Tuning a minibinder against a plant C2 domain protein

The target is a C2 domain-containing protein from Fagaceae, the beech and oak family. The binding site lies along one of its beta strands and spreads over neighboring strands and loops.

Target sequence: MECKVLDITINSAKDLQDVNLFFKMKVYAAVSIQDYNLIKDDTCMQLQITPIDKDSGPNPEWNFRMKFRVDTFATQQNRLILVVELKADKKLGNKDIGEVQVPMKELLDRFGESKNEISVSYSVITPSGEPKGLLYFTYKFSSKFTVESGDMPVSAALNWK

Starting minibinder, 63 residues: MAFWVVFKGGSKRELLREFLKFLVDLRDERSERYDDAVLSALVRIYKLEDGNYVLEATIELED

Folding the sequences together gives this model.
């Protein structure tokens, strides 16, 4: 199984929906790679979170780097989705601000054309389905490698079962 | 450092919400000196015979 490393920097978001009534939003991003070719009721993902931006309300800035292992074959089959969920942290729980979903194939194809680190923006979709705000991130793919059966990326997360 | 956790509940969405709050609180507790500590997780959510869901995760902190 051929894999790549996705190097991604979650830079910032702008003009997010304000989900708090009385207090400035404290915003973080939950970033995952999800495999949509899984059994209907099973969900497997690699997940990472940014720090909380406590100061910027609807215009958070993190510039936070993450790395994920990405199955190239599953990506080419359009099975893998990068999901960025934006959350307002609260003392007891969190609120949904919105999310961005990007097919990993789109990111990989675009990277293959440029061969350089790419900065992009995507519309944030609120829980009601309306676009509000933009998410900015920068990414590249690095180093192909072959994974043997005992060392599996996101697409093989079913091995957890 | 690595943690293994299990959450149970009636909704996949609410389990993930609870898990994310756990992660944020864990980072805050462990990152008093290192605000930018990296948290990563391998997460599996599945349904039991009684209709409830389980979220299992392995969590790693950057040391």
């Amino acid at each position: 199984m051929e894999c790549k490393v996705l190097d991604i920097t979650i830079n910032s978001a702008k003009d997010l929906q304000d989900v708090n009534l009385f207090f400035k939003m404290k915003v973080y991003a939950a970033v995952s790679i999800q495999d949509y070719n899984l059994i209907k009721d099973d969900t497997c993902m690699q997940l990472q979170i940014t720090p909380i931006d406590k100061d910027s309300g609807p215009n958070p800035e993190w510039n936070f780097r993450m790395k994920f292992r990405v199955d190239t074959f599953a990506t080419q089959q359009n099975r893998l989705i990068l999901v960025v969920e934006l959350k307002a942290d609260k003392k007891l729980g969190n609120k949904d601000i919105g999310e961005v979903q990007v097919p990993m194939k789109e990111l990989l194809d675009r990277f293959g054309e440029s061969k350089n680190e790419i900065s992009v923006s995507y519309s944030v979709i609120t829980p009601s389905g309306e676009p509000k705000g933009l998410l900015y991130f920068t990414y590249k793919f690095s180093s192909k490698f072959t994974v043997e059966s005992g060392d599996m990326p996101v697409s093989a997360a079913l091995n957890w079962k | 450092m690595a943690f293994w956790v299990v959450f149970k509940g009636g909704s996949k969405r609410e389990l993930l919400r609870e898990f994310l709050k756990f992660l944020v609180d864990l980072r805050d507790e462990r990152s008093e000196r290192y605000d930018d500590a990296v948290l990563s997780a391998l997460v599996r959510i599945y349904k039991l015979e009684d209709g409830n869901y389980v979220l299992e995760a392995t969590i790693e902190l950057e040391d």

The binder's second strand pairs with target residues T43 to L47 through backbone hydrogen bonds, while its helix lies across the adjacent surface. All structures and outcomes here are computed predictions, and none has been confirmed by experiment. Each mutant is built on, and compared with, the best sequence so far, called the working design.

The first mutant is A41S+Y53R+E56D: predicted to be a far worse binder. Binder A41 pairs its backbone with target L47, while binder Y53 and E56 have little or no contact with the target. Serine could make the same backbone bond, and without a reliable structure for this complex the cause stays open. The starting sequence remains the working design.

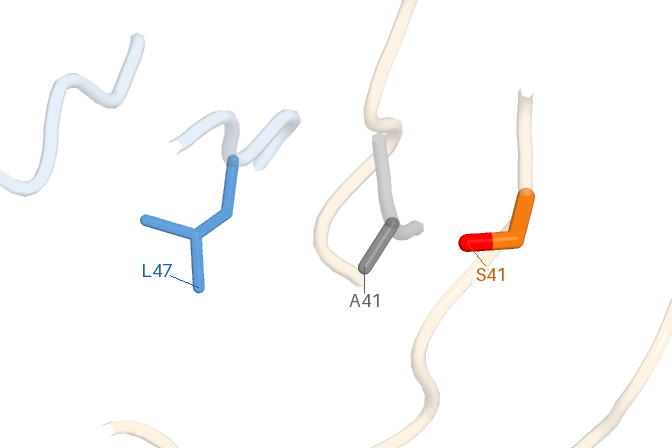
A41S overlaid on the earlier pose beside target L47, with the old side chain in gray, the new one in orange and the target in blue. The close-ups each come from a single predicted structure, whose polar contacts are dashed; a bond that most other predictions lack is treated as absent in the text.

When L20M+E56H+A57V is introduced, the modelled complex is much weaker. Binder L20 sits against target A30 and L47, whereas methionine only grazes that patch. The binder shifts, and its R13 loses a salt bridge to target D96. Positions 56 and 57 make no lasting target contact, so a poorer fit of the flexible methionine is a plausible, though unproven, cause.

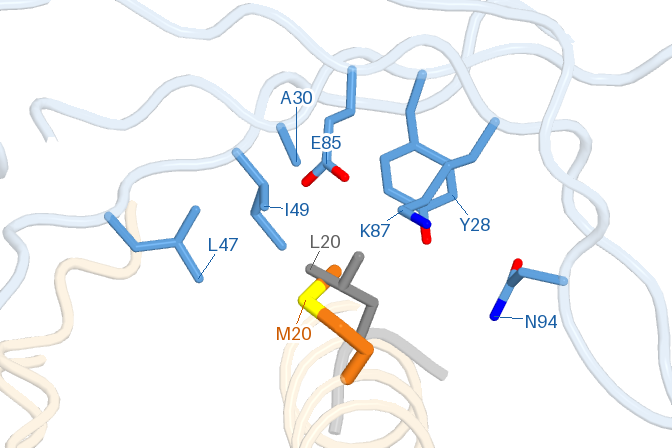
L20M among target residues including Y28, A30, L47 and I49.

Engineered into the working design, K21E+L23H+R44L greatly loosens predicted binding. Binder K21 forms a salt bridge with target D89 and a hydrogen bond to the K90 backbone, and glutamate keeps neither. Histidine at 23 still meets target I49, but leucine at 44 gives up the contact with target C44. The salt bridge from binder R13 also disappears, so the losses are too scattered to pin on one substitution.

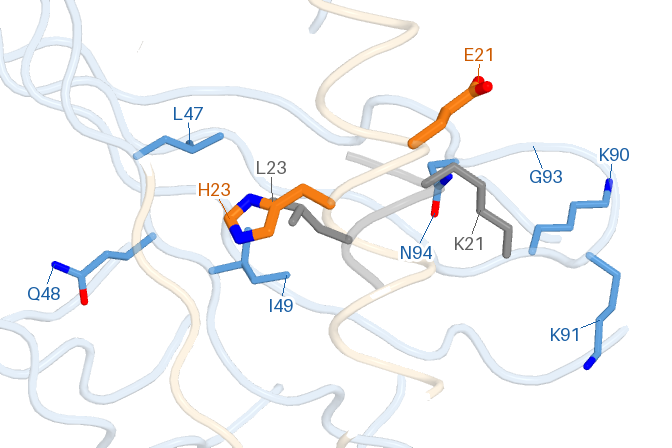
K21E and L23H with target residues including I49, K90, G93 and N94.

Scoring R27W+V43F+Y46N suggests far poorer predicted binding, and the binder can no longer be placed reliably. In the working design, R27 hydrogen bonds to the target backbone at I49 and T50, V43 nestles against target M45 and L47, and Y46 only brushes the target. Losing the arginine's bonds or crowding the paired strands with phenylalanine could each contribute.

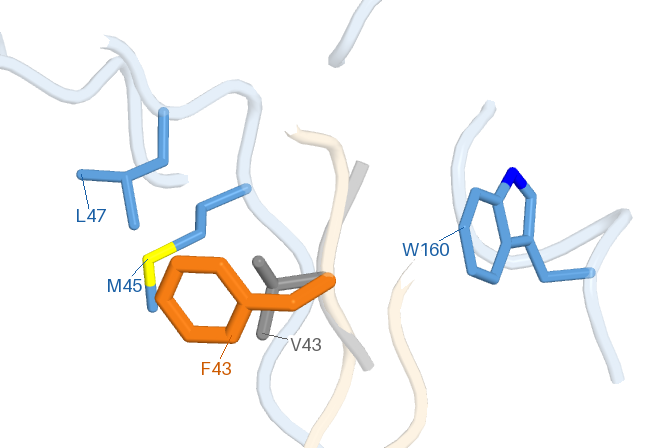
V43F overlaid on the earlier pose, with target M45, L47 and W160.

With L23R+A37E+Y46F introduced, the computed affinity falls steeply. Arginine at 23 still touches target I49, but binder F19 and V43 both lose their hold on target L47. Positions 37 and 46 have only glancing contacts to begin with. One reading is that a charged side chain unsettles the hydrophobic cluster around L47.

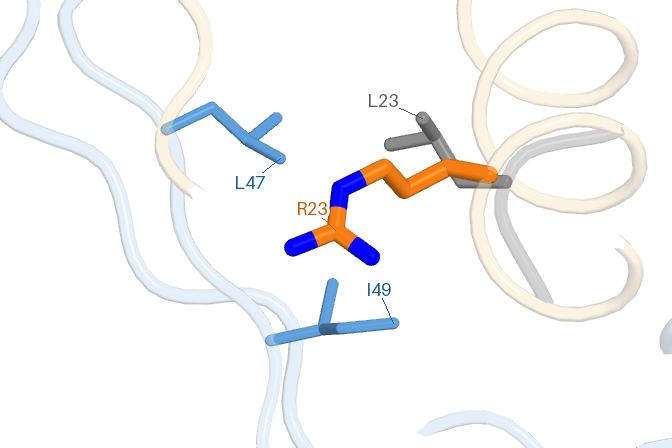
L23R beside target L47 and I49.

Next is R27I+D36F+L42W: probably a worse binder, according to the prediction. Isoleucine at 27 stays against target I49, but its side chain cannot donate hydrogen bonds as arginine does, which may explain the decline. Tryptophan at 42 trades target Q46 for P153, and phenylalanine at 36 finds no stable partner. The working design is still the starting sequence.

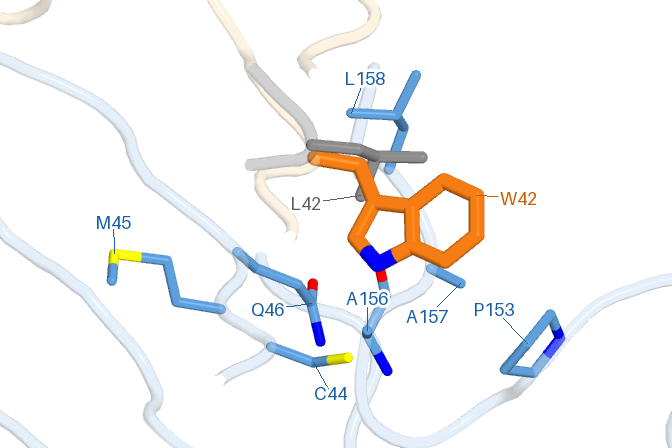
L42W with target residues including Q46, P153 and L158.

When L16Y+L42D+E60V is introduced, the predicted complex is tighter. Binder L16 hardly reaches target E85, but tyrosine rests on target M45 and E85 and hydrogen bonds to the latter, its ring and hydroxyl suiting a partly greasy, partly charged spot. Aspartate at 42 forms a salt bridge with target R69, and valine at 60 gains a hydrophobic contact with target L158. Any of these could contribute, and all three are carried into the new working design.

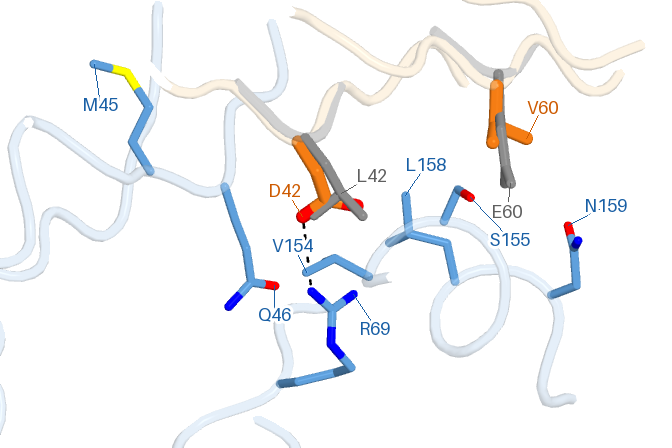
L42D and E60V with target residues including Q46, R69 and L158.

Built into this design, F19Y+K21M+E62Y sharply loosens modelled binding. Tyrosine at 19 keeps the contact with target L47, and position 62 stays clear of the target. Methionine at 21 still lies on target G93 but loses lysine's polar links to D89 and K90. Binder R17 also loses hydrogen bonds to target N94, and binder L20 leaves target A30, hinting that the helix sits less well.

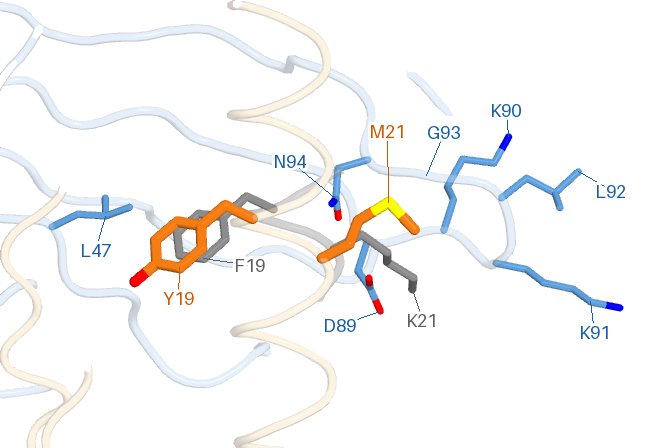
K21M and F19Y with target residues including L47, D89, K90 and G93.

Scoring L23N+R44K+I45V points to poorer predicted binding. Binder L23, which now leans on target L47, becomes a polar asparagine that only skims I49. Lysine at 44 keeps target C44 but loses arginine's salt bridge to target D42, while valine at 45 preserves the backbone bond to target T43. Binder V43 also slips off L47, so both thinner packing and the missing charge pair may matter.

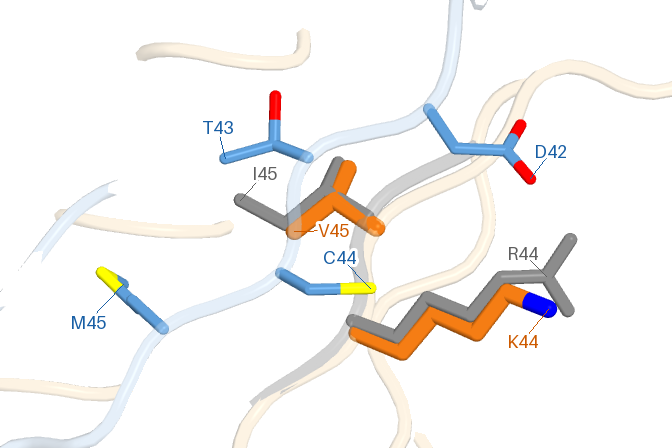
R44K and I45V opposite target D42, T43, C44 and M45.

With R17K+V24I+E62D introduced, the expected affinity holds about steady. Lysine at 17 gives up arginine's hydrogen bonds to target N94 and its salt bridge to D96. Isoleucine at 24 keeps target Y28 and I52 and adds I49, while position 62 remains out of contact. Either the arginine's bonds are worth less than they appear, or the extra packing offsets their loss. The mutant is not kept.

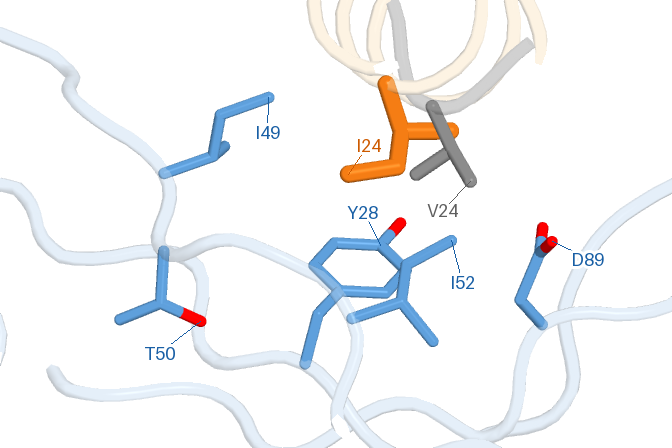
V24I with target residues including Y28, I49 and I52.

Then comes F19E+D35N+V60F: predicted to be a much worse binder, with no trustworthy arrangement on the target. In the working design, F19 covers target L47, V60 meets target L158, and D35 just grazes target P51. Putting a carboxylate against L47 is a likely problem, although the extra bulk at 60 could also hurt.

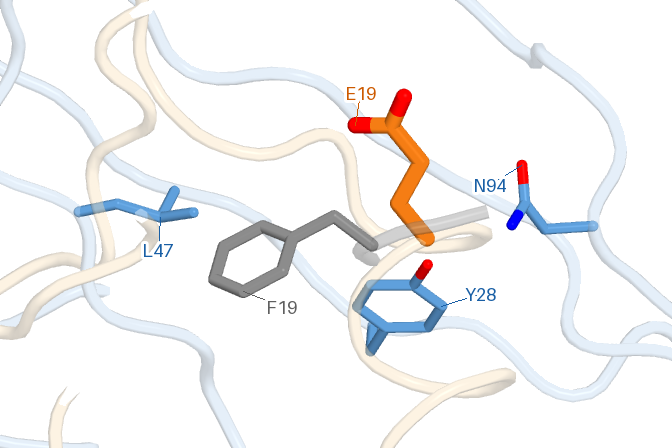
F19E overlaid on the earlier pose, with target Y28, L47 and N94.

When K21Y+R27L+Y46W is introduced, the computed complex is far weaker and its geometry becomes uncertain. The substitutions remove the lysine that pairs with target D89 and shorten the side chain that stretches across target I49, T50, P51 and F64. They also enlarge position 46, near target D42. These effects cannot be separated.

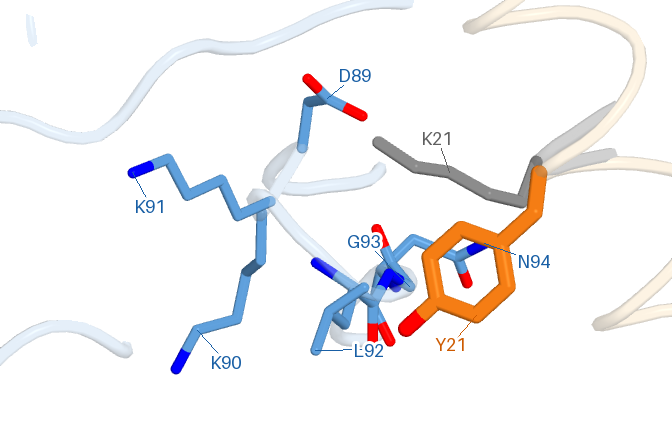
K21Y overlaid on the earlier pose, beside the target loop from D89 to N94.

Engineered into the working design, L23R+D35S+R44K severely loosens predicted binding and leaves no dependable structure to inspect. The residues replaced include binder L23, on target L47, and binder R44, paired with target D42. The earlier mutant carrying R44K suffers less, and both mutants carrying L23R fare very badly, so suspicion falls on the charge at 23.

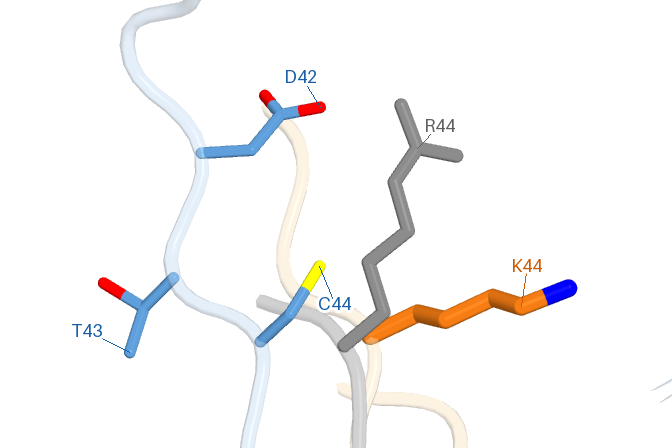
R44K overlaid on the earlier pose, with target D42, T43 and C44.

Scoring V24I+D28A+E62Q suggests essentially unchanged binding in the model. Isoleucine at 24 again adds target I49 to its neighbors, alanine at 28 loses aspartate's salt bridge to target K54, and position 62 still has no partner. The gain and loss may cancel, or both may be small. The working design stays as it is.

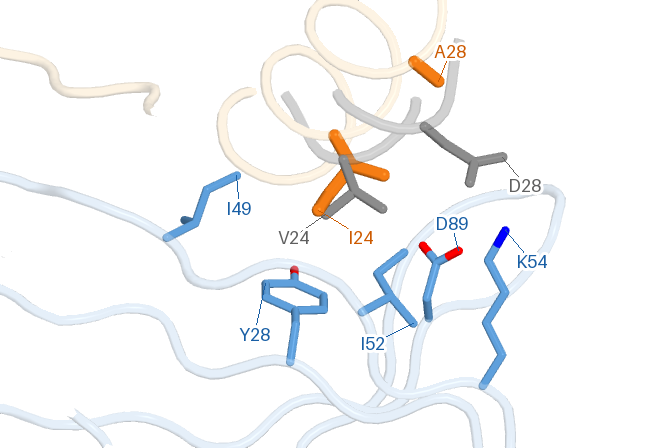
V24I and D28A with target residues including Y28, I49, I52 and K54.

With D36R+L39I+T58Y introduced, the predicted affinity rises. Binder D36 has no steady partner, but the longer arginine lies on target P51 and hydrogen bonds to the W62 backbone. Where L39 only brushes the target strand, isoleucine sits against I49 and forms a backbone hydrogen bond with it. Beta-branched residues favor strands, which may help extend the pairing. Tyrosine at 58 just reaches target W160, and binder E29 gains a salt bridge to target K54. No substitution can be credited alone, and all three join the working design.

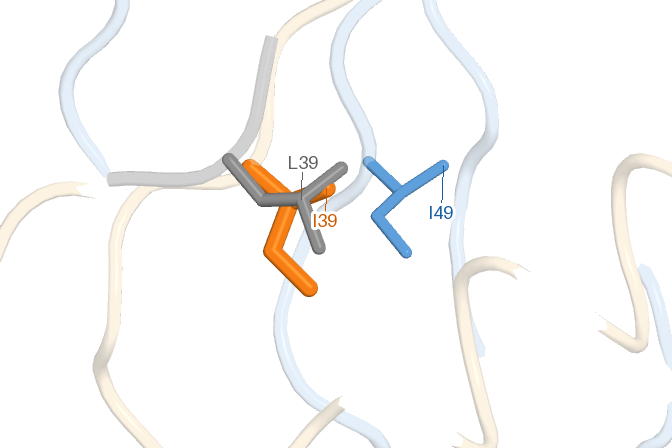
L39I beside target I49.

Now V6S+K21D+S40A: probably a neutral change in predicted binding. Aspartate at 21 loses lysine's contacts with target D89, K90 and G93 but hydrogen bonds to target N94, so lysine appears replaceable in this setting. Alanine at 40 keeps target Q48, and position 6 stays off the interface. New contacts from binder W4 to target M152, and from binder R36 to target N63 and F64, may offset the losses. The mutant is not adopted.

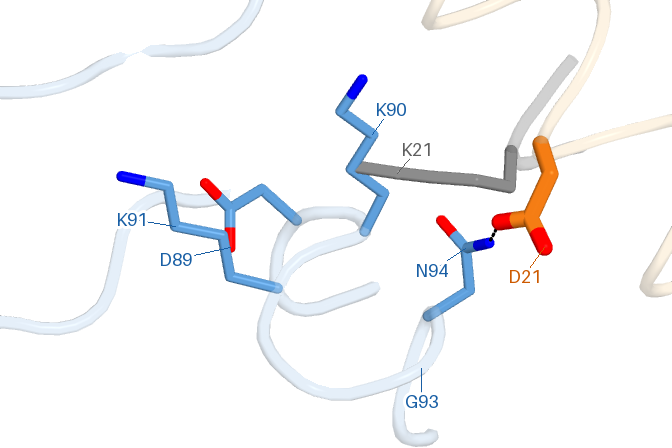
K21D with target D89, K90, K91, G93 and N94.

The best design overall combines L16Y+L42D+E60V with D36R+L39I+T58Y. It is predicted to bind better than the start, with a confidently modelled interface.

Final sequence: MAFWVVFKGGSKRELYREFLKFLVDLRDERSERYDRAVISADVRIYKLEDGNYVLEAYIVLED

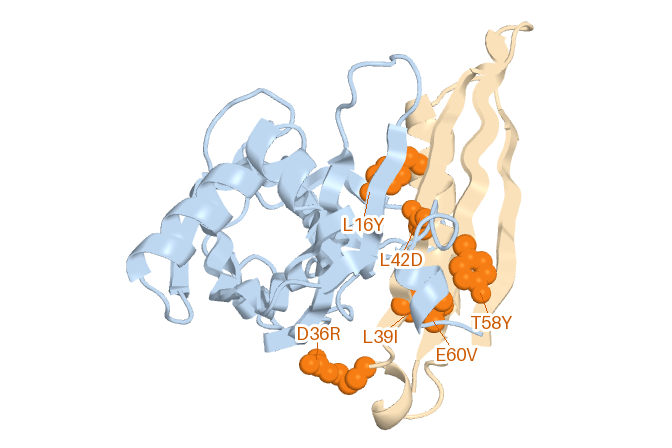
The whole final complex, with the target in pale blue, the binder in pale orange and the side chains that differ from the start as orange spheres.

The predictions favor a binder that pairs a strand with this target and covers the hydrophobic surface beside it. Binder I39, A41, V43 and I45 bond through their backbones to target I49, L47, M45 and T43, and all have small or beta-branched nonpolar side chains. On the helix, hydrophobic F19, L20, L23 and V24 cover target Y28, A30, L47, I49 and I52, with isoleucine apparently tolerated at 24.

Around that core, the favored design has tyrosine at 16 for target M45 and E85, arginines at 27 and 36 for the target backbone, and arginine at 44 for target D42. The case for aspartate at 42 and valine at 60 is less clear, since their contacts with target R69 and L158 do not feature in the final interface. Binder R17 and K21 make attractive polar contacts, yet each is replaced in a mutant with little net change.

The predictions argue against polar or charged residues at 19 and 23, hydrophobic replacements for R27, methionine at 20 and a bulky ring at 43. Each of these warnings is an inference, because every mutant changes several positions at once.